# Substitutions in a minibinder for a halobacterial thioredoxin

The starting design was a 71-residue helical minibinder that laid its second and third helices across a loop-rich face of its target, a thiol-disulfide isomerase or thioredoxin from Halobacteria. All structures and binding effects here came from computation, not measurement.

Target sequence: MRRREALAGLGALGVFGGGAAVAFGGLDFAGGDGGVEPVELPRFEAPGSTAGTEVVPESDRVTFVTMFATWCRTCRREMDSLNDAAAAVPADVQFVSVTNEPIGETIQPADVVDWWREHDGNWPVAHDEDLELTKALDASGVPYSAVIDADNQLTWADGGYKETATILRRIDEAR

Starting binder: NKLERMAKRIRFSEEKARLFSEHLQKQFAKEWGEAKAAGSKKKEEEAKEKYKESMRIFLKVYQEQLRERAQ

Modelled complex:
């Protein structure tokens, strides 16, 4: 077998050779205990969302969680897909939106609530101020969505715009 | 602040704002991963604080630009 053919086969492994693959794989195995660690997040008082604490993911439920920002045009567009998904999803599924935007200077809580209302949000919406959920999901931008099964195992995650049918299918696959 | 001066030189469209924020979040992910691999909770906290401060600066600059365009 020539070196070029071996590199073509190993090319799928080369980028994540020992360093990258070991680091992420090790964190997943050692830190994962097989699951996403629950994070307590304050909810906004907004349509579909009562002030209080949202635990993400909740034990013994399938969780759909999506990360957004109020300045994000794609997140705004995705609210149409999310509205349809939220209306169709079984009640035993945890369906929650989370923003990690710094609040208190440039953006106030009211700005998030106004955005939520303006785009017909009607489900729990929470704040990841300390980036704990961002870390737990390894979220790399917005929009970013994840499905976590009833055993707190991450089953799917994706960035960018997502269609209602994709969202509902991934939730169903985790049930 | 050096990040603020750099950000002010960018004329943010919605697409550029998304890409810039994505860059900041990817930089956080890299720094957090390095801190975790090194076993340093102090560096983990430093990465979080750096991200939060960088995001505040970005949002300040972006919102200022949006206000100026509305005038």
């Amino acid at each position: 077998m020539r070196r070029r053919e071996a590199l073509a086969g190993l090319g799928a492994l080369g980028v994540f050779g020992g360093g990258a693959a070991v680091a992420f794989g090790g964190l997943d195995f050692a830190g994962g205990d097989g699951g996403v660690e629950p994070v307590e997040l304050p909810r906004f008082e907004a349509p579909g969302s009562t002030a209080g604490t949202e635990v993400v993911p909740e034990s013994d439920r399938v969780t759909f969680v999506t990360m957004f920002a109020t300045w994000c045009r794609t997140c705004r567009r995705e609210m149409d897909s999310l509205n349809d998904a939220a209306a169709a999803v079984p009640a035993d599924v945890q369906f929650v939106s989370v923003t990690n935007e710094p609040i208190g200077e440039t953006i106030q809580p009211a700005d998030v609530v106004d955005w939520w209302r303006e785009h017909d949000g009607n489900w729990p919406v929470a704040h990841d101020e300390d980036l704990e959920l961002t870390k737990a999901l390894d979220a790399s931008g917005v929009p970013y969505s994840a499905v976590i099964d009833a055993d707190n195992q991450l089953t799917w995650a994706d960035g960018g715009y997502k269609e209602t049918a994709t969202i509902l299918r991934r939730i169903d696959e985790a049930r | 602040n050096k990040l603020e001066r750099m950000a002010k030189r960018i004329r943010f469209s919605e697409e550029k704002a998304r890409l810039f924020s994505e860059h900041l979040q990817k930089q956080f992910a890299k720094e957090w991963g390095e801190a975790k691999a090194a076993g340093s909770k102090k560096k983990e906290e430093e990465a979080k604080e750096k991200y939060k401060e960088s995001m505040r600066i970005f949002l300040k600059v972006y919102q200022e630009q949006l206000r100026e365009r509305a005038q």

Helix 2 ran from the target's Arg73, past Trp71, to Leu131 and Lys135. Helix 3 came back across the target's Asp130, Pro102 and Thr106. Each round altered the template, meaning the best design so far.

## Helix 2 at the target's Arg73 and Ser140

Round 1 put lysine in place of Arg18, which grazed the target's Trp71, Thr74 and Val142. With lysine in the sequence, predicted affinity was about the same, and the template stood. Lysine only brushed Trp71 and Val142, so one loosely engaged cation had apparently replaced another.

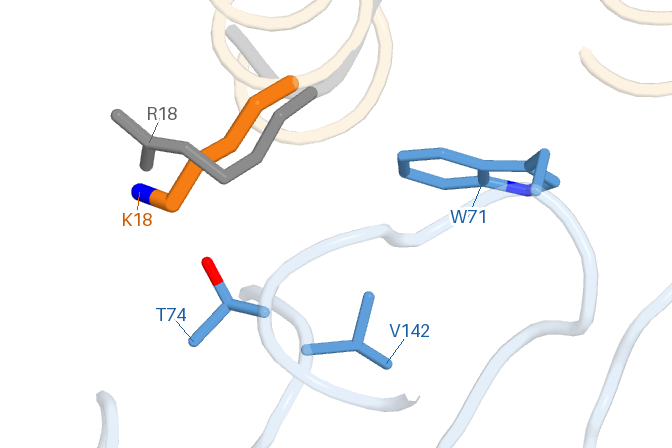
Lysine (orange) in place of Arg18 (gray), with the target's Trp71, Thr74 and Val142 in blue. In every panel, a dashed line is a polar contact in that particular model; only those that persist from model to model count as bonds in the text.

Round 2 tried tryptophan in place of Glu14, which lay against the target's Arg73 and formed a salt bridge with it. The prediction: a worse binder. The variant could not be placed reliably, though losing the charge pair was a plausible cause.

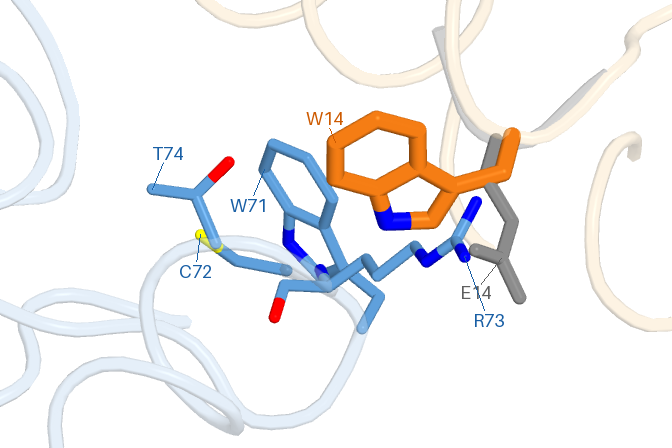
Tryptophan in place of Glu14, overlaid on the earlier pose beside the target's Trp71, Cys72, Arg73 and Thr74.

Round 3 put asparagine in place of Lys26, which had only a glancing contact with the target's Ser140. Relative to the template, this weakened the modelled association. No dependable pose emerged, and so faint an original contact did not explain the loss.

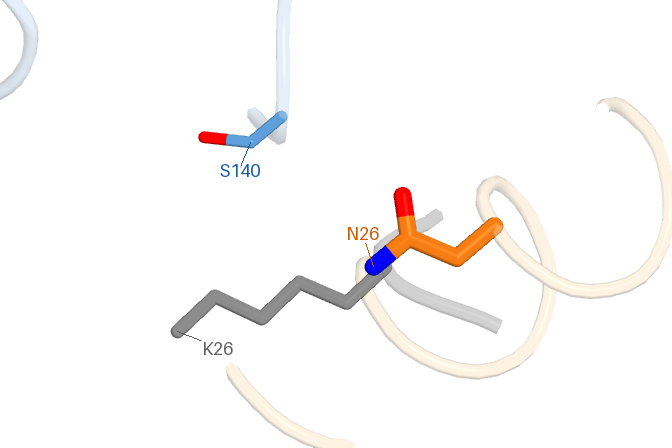
Asparagine in place of Lys26, near the target's Ser140.

Round 4 combined aspartate in place of Glu14, the partner of the target's Arg73, with glutamate in place of the loosely engaged Arg18. Once both were in, predicted affinity was higher, and this became the template.

Asp14 kept the salt bridge. Glu18 settled against the target's Trp71 and Cys72, hydrogen bonding to the backbone of Arg73 and Thr74 and to the Thr74 side chain. Backbone NH groups at the start of a helix suit a carboxylate, which made Glu18 a likely contributor, but neither substitution was tested alone.

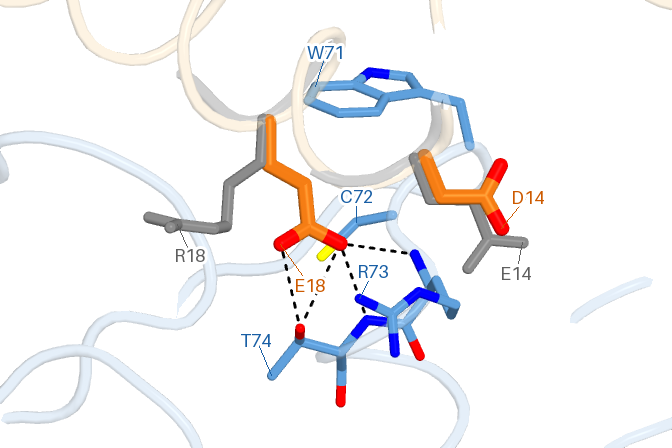
Aspartate in place of Glu14 and glutamate in place of Arg18, with the old binder overlaid on the new pose at the target's Trp71 to Thr74.

## Around the target's Trp71 and Asp138

Round 5 put phenylalanine in place of Leu59, a helix 3 residue resting on the target's Trp71. The computed result: a poorer binder. There was no trustworthy pose to inspect, but the rigid ring may not have fitted where leucine did.

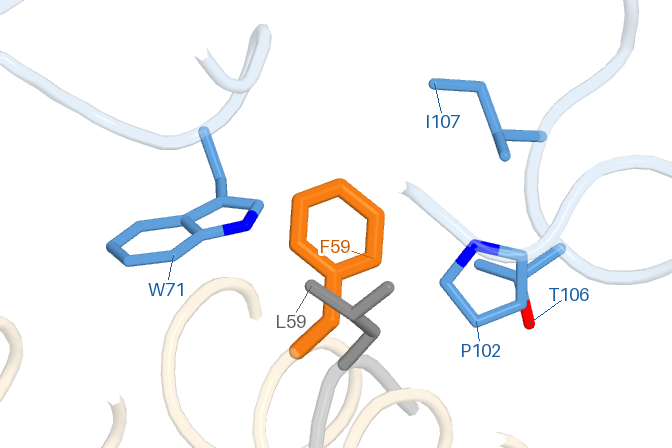
Phenylalanine in place of Leu59, with the target's Trp71, Pro102, Thr106 and Ile107.

Round 6 paired phenylalanine in place of Glu18, which hydrogen bonded to the target's Arg73 and Thr74, with isoleucine in place of Lys60, which skimmed the target's Thr106. Compared with the template, the pair greatly weakened the predicted association. The binding geometry was uncertain. Phenylalanine could not have made the carboxylate's hydrogen bonds, a probable cost, although Ile60 may have shared the blame.

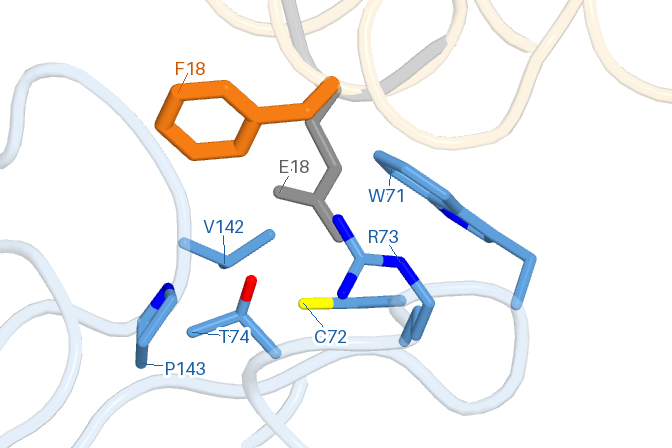
Phenylalanine in place of Glu18, overlaid on the earlier pose near the target's Trp71 to Thr74, Val142 and Pro143.

Round 7 put leucine in place of Ala29, which scarcely reached the target's Asp138 from helix 2. With leucine present, predicted affinity was far higher, and the variant became the template.

Leu29 now lay against Asp138, suggesting that the longer side chain filled space alanine had left open. Nearby, the binder's Gln25 traded contact with the target's Gly141 for Thr134. The binder's Lys48 switched its salt bridge from the target's Glu132 to Asp130 and escaped the like charge of Lys135, which may also have helped.

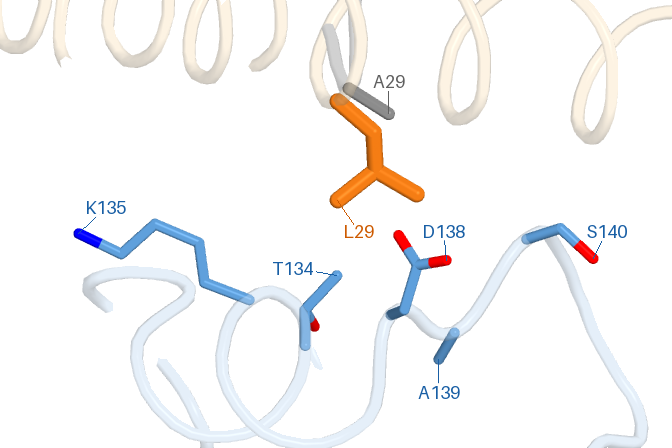
Leucine in place of Ala29, with the target's Thr134, Lys135 and Asp138 to Ser140.

Round 8 put tyrosine in place of Ala17, which brushed the target's Trp71, and asparagine in place of Gln25, which touched the target's Thr134 and Ser140 and hydrogen bonded to the Ala139 backbone. The prediction: a much worse binder.

Tyr17 leaned on the target's Trp71, but the binder's Met55 and Phe58 lost contact with that ring. The shorter Asn25 touched the target's Ser140 and Gly141 without making the backbone hydrogen bond. Either disturbance could have been responsible.

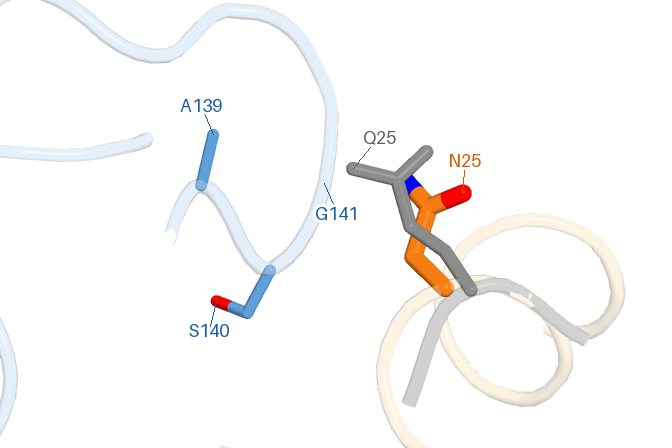
Asparagine in place of Gln25, with the old binder overlaid on the new pose at the target's Ala139, Ser140 and Gly141.

## The target's Pro102 loop, Trp71 and Arg73

Round 9 tried isoleucine in place of Met55, which contacted the target's Trp71 and Pro102 from helix 3. This hardly altered the modelled association, so the template kept methionine. Ile55 held on to Pro102 but lost Trp71, while the binder's Lys52 gained contact with Pro102, perhaps in compensation.

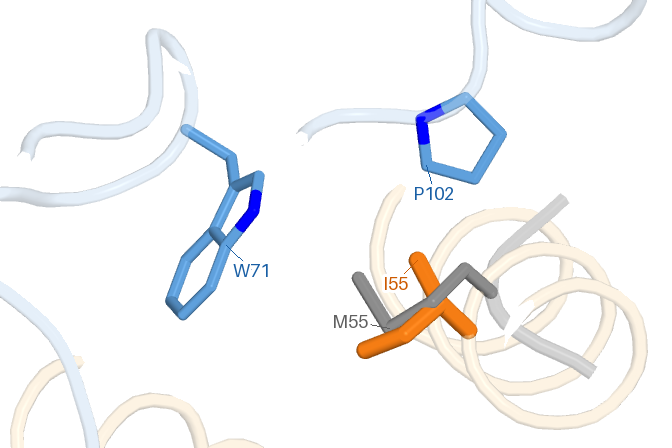
Isoleucine in place of Met55, beside the target's Trp71 and Pro102.

Round 10 put leucine in place of Asp14, which was salt bridged to the target's Arg73. Once leucine was in, computed affinity was far lower. It still touched Arg73, but the salt bridge was gone, implying that charge mattered more here than contact alone.

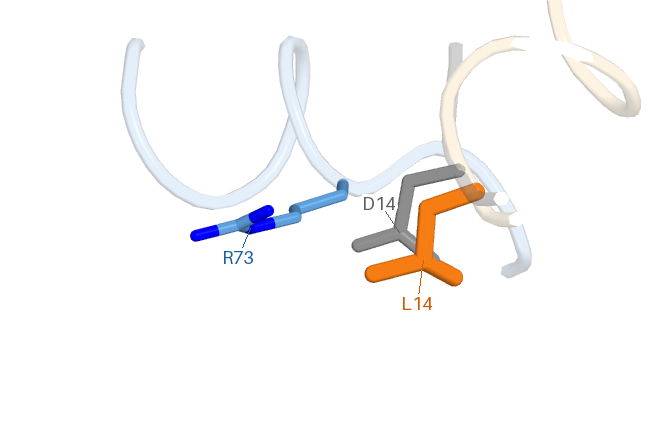
Leucine in place of Asp14, beside the target's Arg73.

Round 11 put phenylalanine in place of Gln63, which sat late in helix 3 and lightly touched the target's Thr106 and Ile107. The prediction: a better binder, which became the template.

Phe63 nestled against both residues and reached the target's Trp71 as well. The binder's Leu59 also gained the target's Pro102. Covering this largely nonpolar patch probably outweighed what was lost, namely the contact of the binder's Glu18 with Trp71 and a salt bridge from its Lys52 to the target's Glu129.

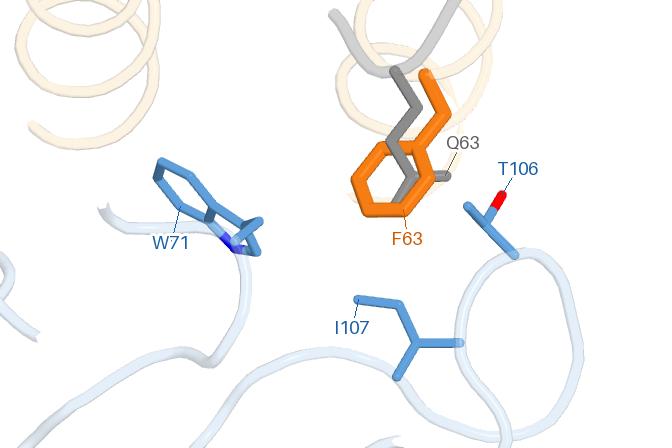
Phenylalanine in place of Gln63, with the target's Trp71, Thr106 and Ile107.

Round 12 tried tyrosine in place of Phe58, another helix 3 residue lying against the target's Trp71. Relative to the template, the added hydroxyl sharply weakened the predicted association. Tyr58 still met Trp71, but the binder's Tyr62 no longer did, and its Glu18 lost contact with the target's Cys72. Accommodating a polar group may have unsettled a snug cluster.

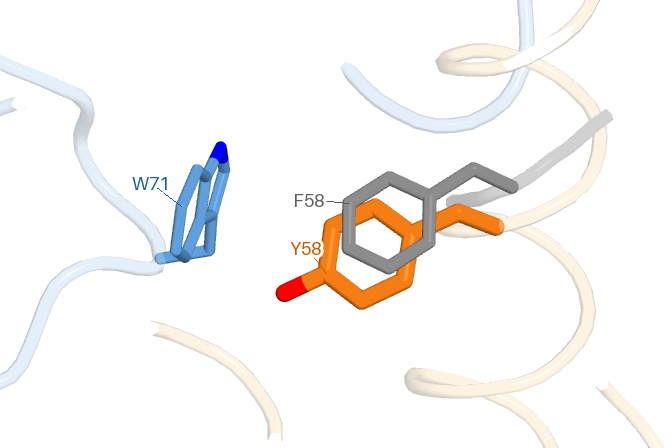
Tyrosine in place of Phe58, beside the target's Trp71.

Round 13 put tryptophan in place of Asp14, the charge partner of the target's Arg73. With tryptophan there, expected affinity was far lower. The ring rested on Arg73 without a salt bridge. As in rounds 2 and 10, a hydrophobic side chain seemed unable to stand in for the acid.

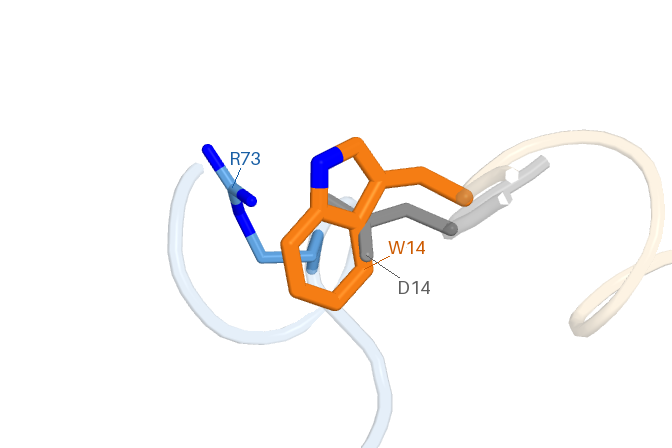
Tryptophan in place of Asp14, beside the target's Arg73.

## The target's Asp130 to Asp138 stretch

Round 14 combined asparagine in place of Phe28, which covered the target's Leu131 and Lys135, with isoleucine in place of Lys48, which touched the target's Leu131 and salt bridged to Asp130. The modelled outcome: a worse binder.

Asn28 only grazed Leu131. Ile48 contacted Asp130, Leu131 and Lys135 but offered no charge, and the binder's Glu49 ended up near the similarly charged Asp130. Lost aromatic packing and poorer electrostatics were both plausible causes, and this round could not separate them.

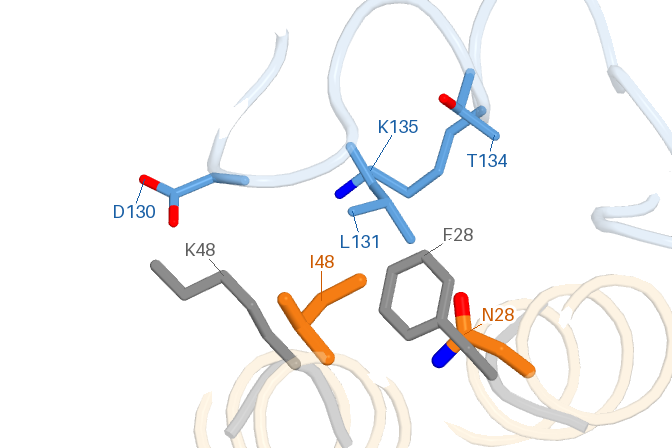
Asparagine in place of Phe28 and isoleucine in place of Lys48, with the target's Asp130, Leu131, Thr134 and Lys135.

Round 15 put alanine back in place of Leu29, which lay on the target's Asp138. Against the template, this weakened the computed association. Alanine hardly reached Asp138, supporting the reading from round 7 that this position benefited from a longer side chain.

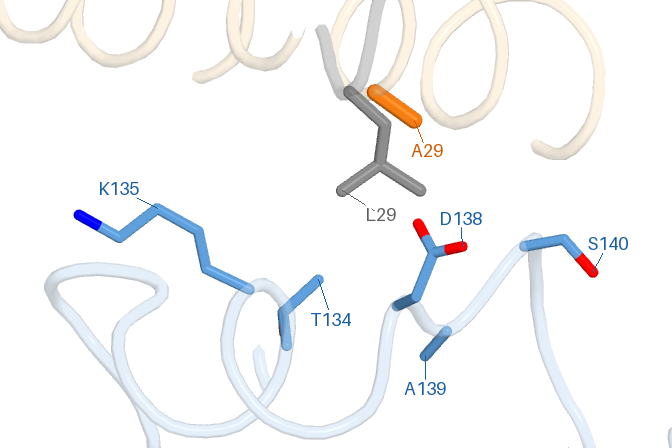
Alanine in place of Leu29, with the target's Thr134, Lys135 and Asp138 to Ser140.

Round 16 tried aspartate in place of Trp32, which leaned on the target's Lys135 from helix 2. With aspartate in, predicted affinity was essentially unchanged, and tryptophan stayed. Asp32 kept the contact and added a salt bridge. That gain may have been offset as the binder's Lys36 came near Lys135 and its Lys48 left the target's Leu131.

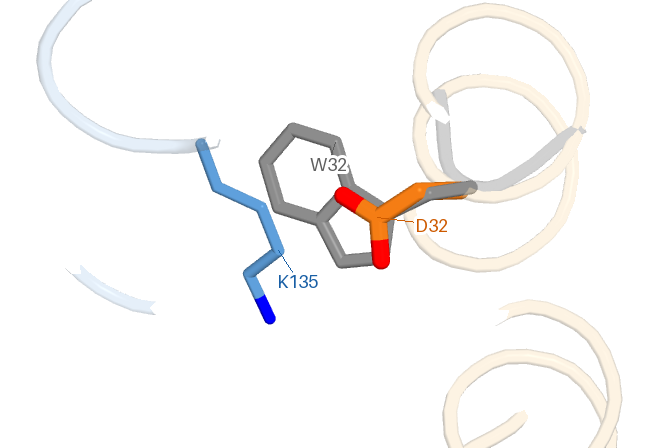
Aspartate in place of Trp32, beside the target's Lys135.

Round 17 put tryptophan in place of Tyr51, a helix 3 contact for the target's Leu131. The prediction: no real change in binding, so tyrosine was retained. Trp51 additionally reached the target's Asn100 and Pro102, and new hydrogen bonds formed nearby. However, the binder's Leu59 lost the target's Pro102 and Thr106, and the binder's Tyr62 lost Trp71, so gains and losses apparently cancelled.

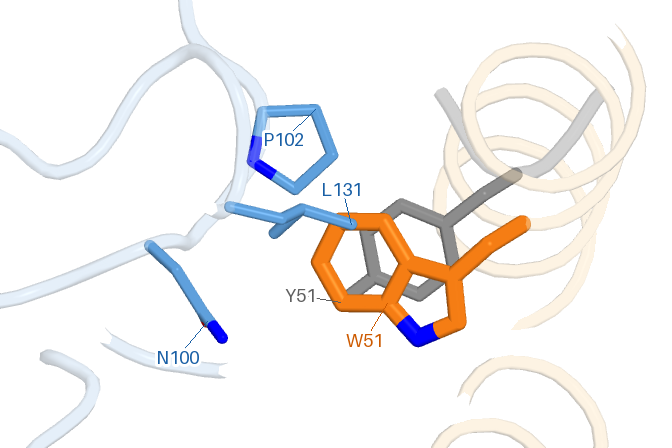
Tryptophan in place of Tyr51, with the target's Asn100, Pro102 and Leu131.

## The whole interface

The best design was the template from round 11, which differed from the start by Asp14, Glu18, Leu29 and Phe63. It was predicted to bind far better than the starting design, with a confidently modelled interface.

Final binder: NKLERMAKRIRFSDEKAELFSEHLQKQFLKEWGEAKAAGSKKKEEEAKEKYKESMRIFLKVYFEQLRERAQ

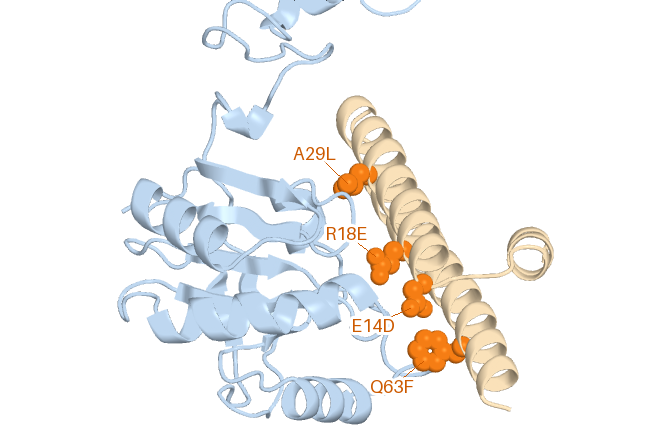
The final complex, with the target pale blue, the binder pale orange and the side chains that differ from the start as orange spheres.

On helix 2, the predictions favored an acid at position 14 for the target's Arg73, and glutamate at 18 for the backbone of Arg73 and Thr74. Further along, they favored leucine over alanine at 29, against the target's Asp138. On helix 3, they favored a hydrophobic cluster of Phe58, Leu59 and Phe63, joined by Tyr62, around the target's Trp71 and the neighboring Thr106 and Ile107.

The binder's Gln25, Phe28 and Lys48 also looked worth keeping, for a backbone hydrogen bond, nonpolar packing and a salt bridge respectively, though each was changed only as part of a pair. Positions 32, 51 and 55 each tolerated the one alternative tried.

The predictions disfavored hydrophobic residues at 14, asparagine at 26, tyrosine at 58 and phenylalanine at 59. Extra bulk appeared to pay at 29 and 63, where the original side chain fell just short of the target, but brought no predicted gain at 51, 58 or 59, where it was already well seated.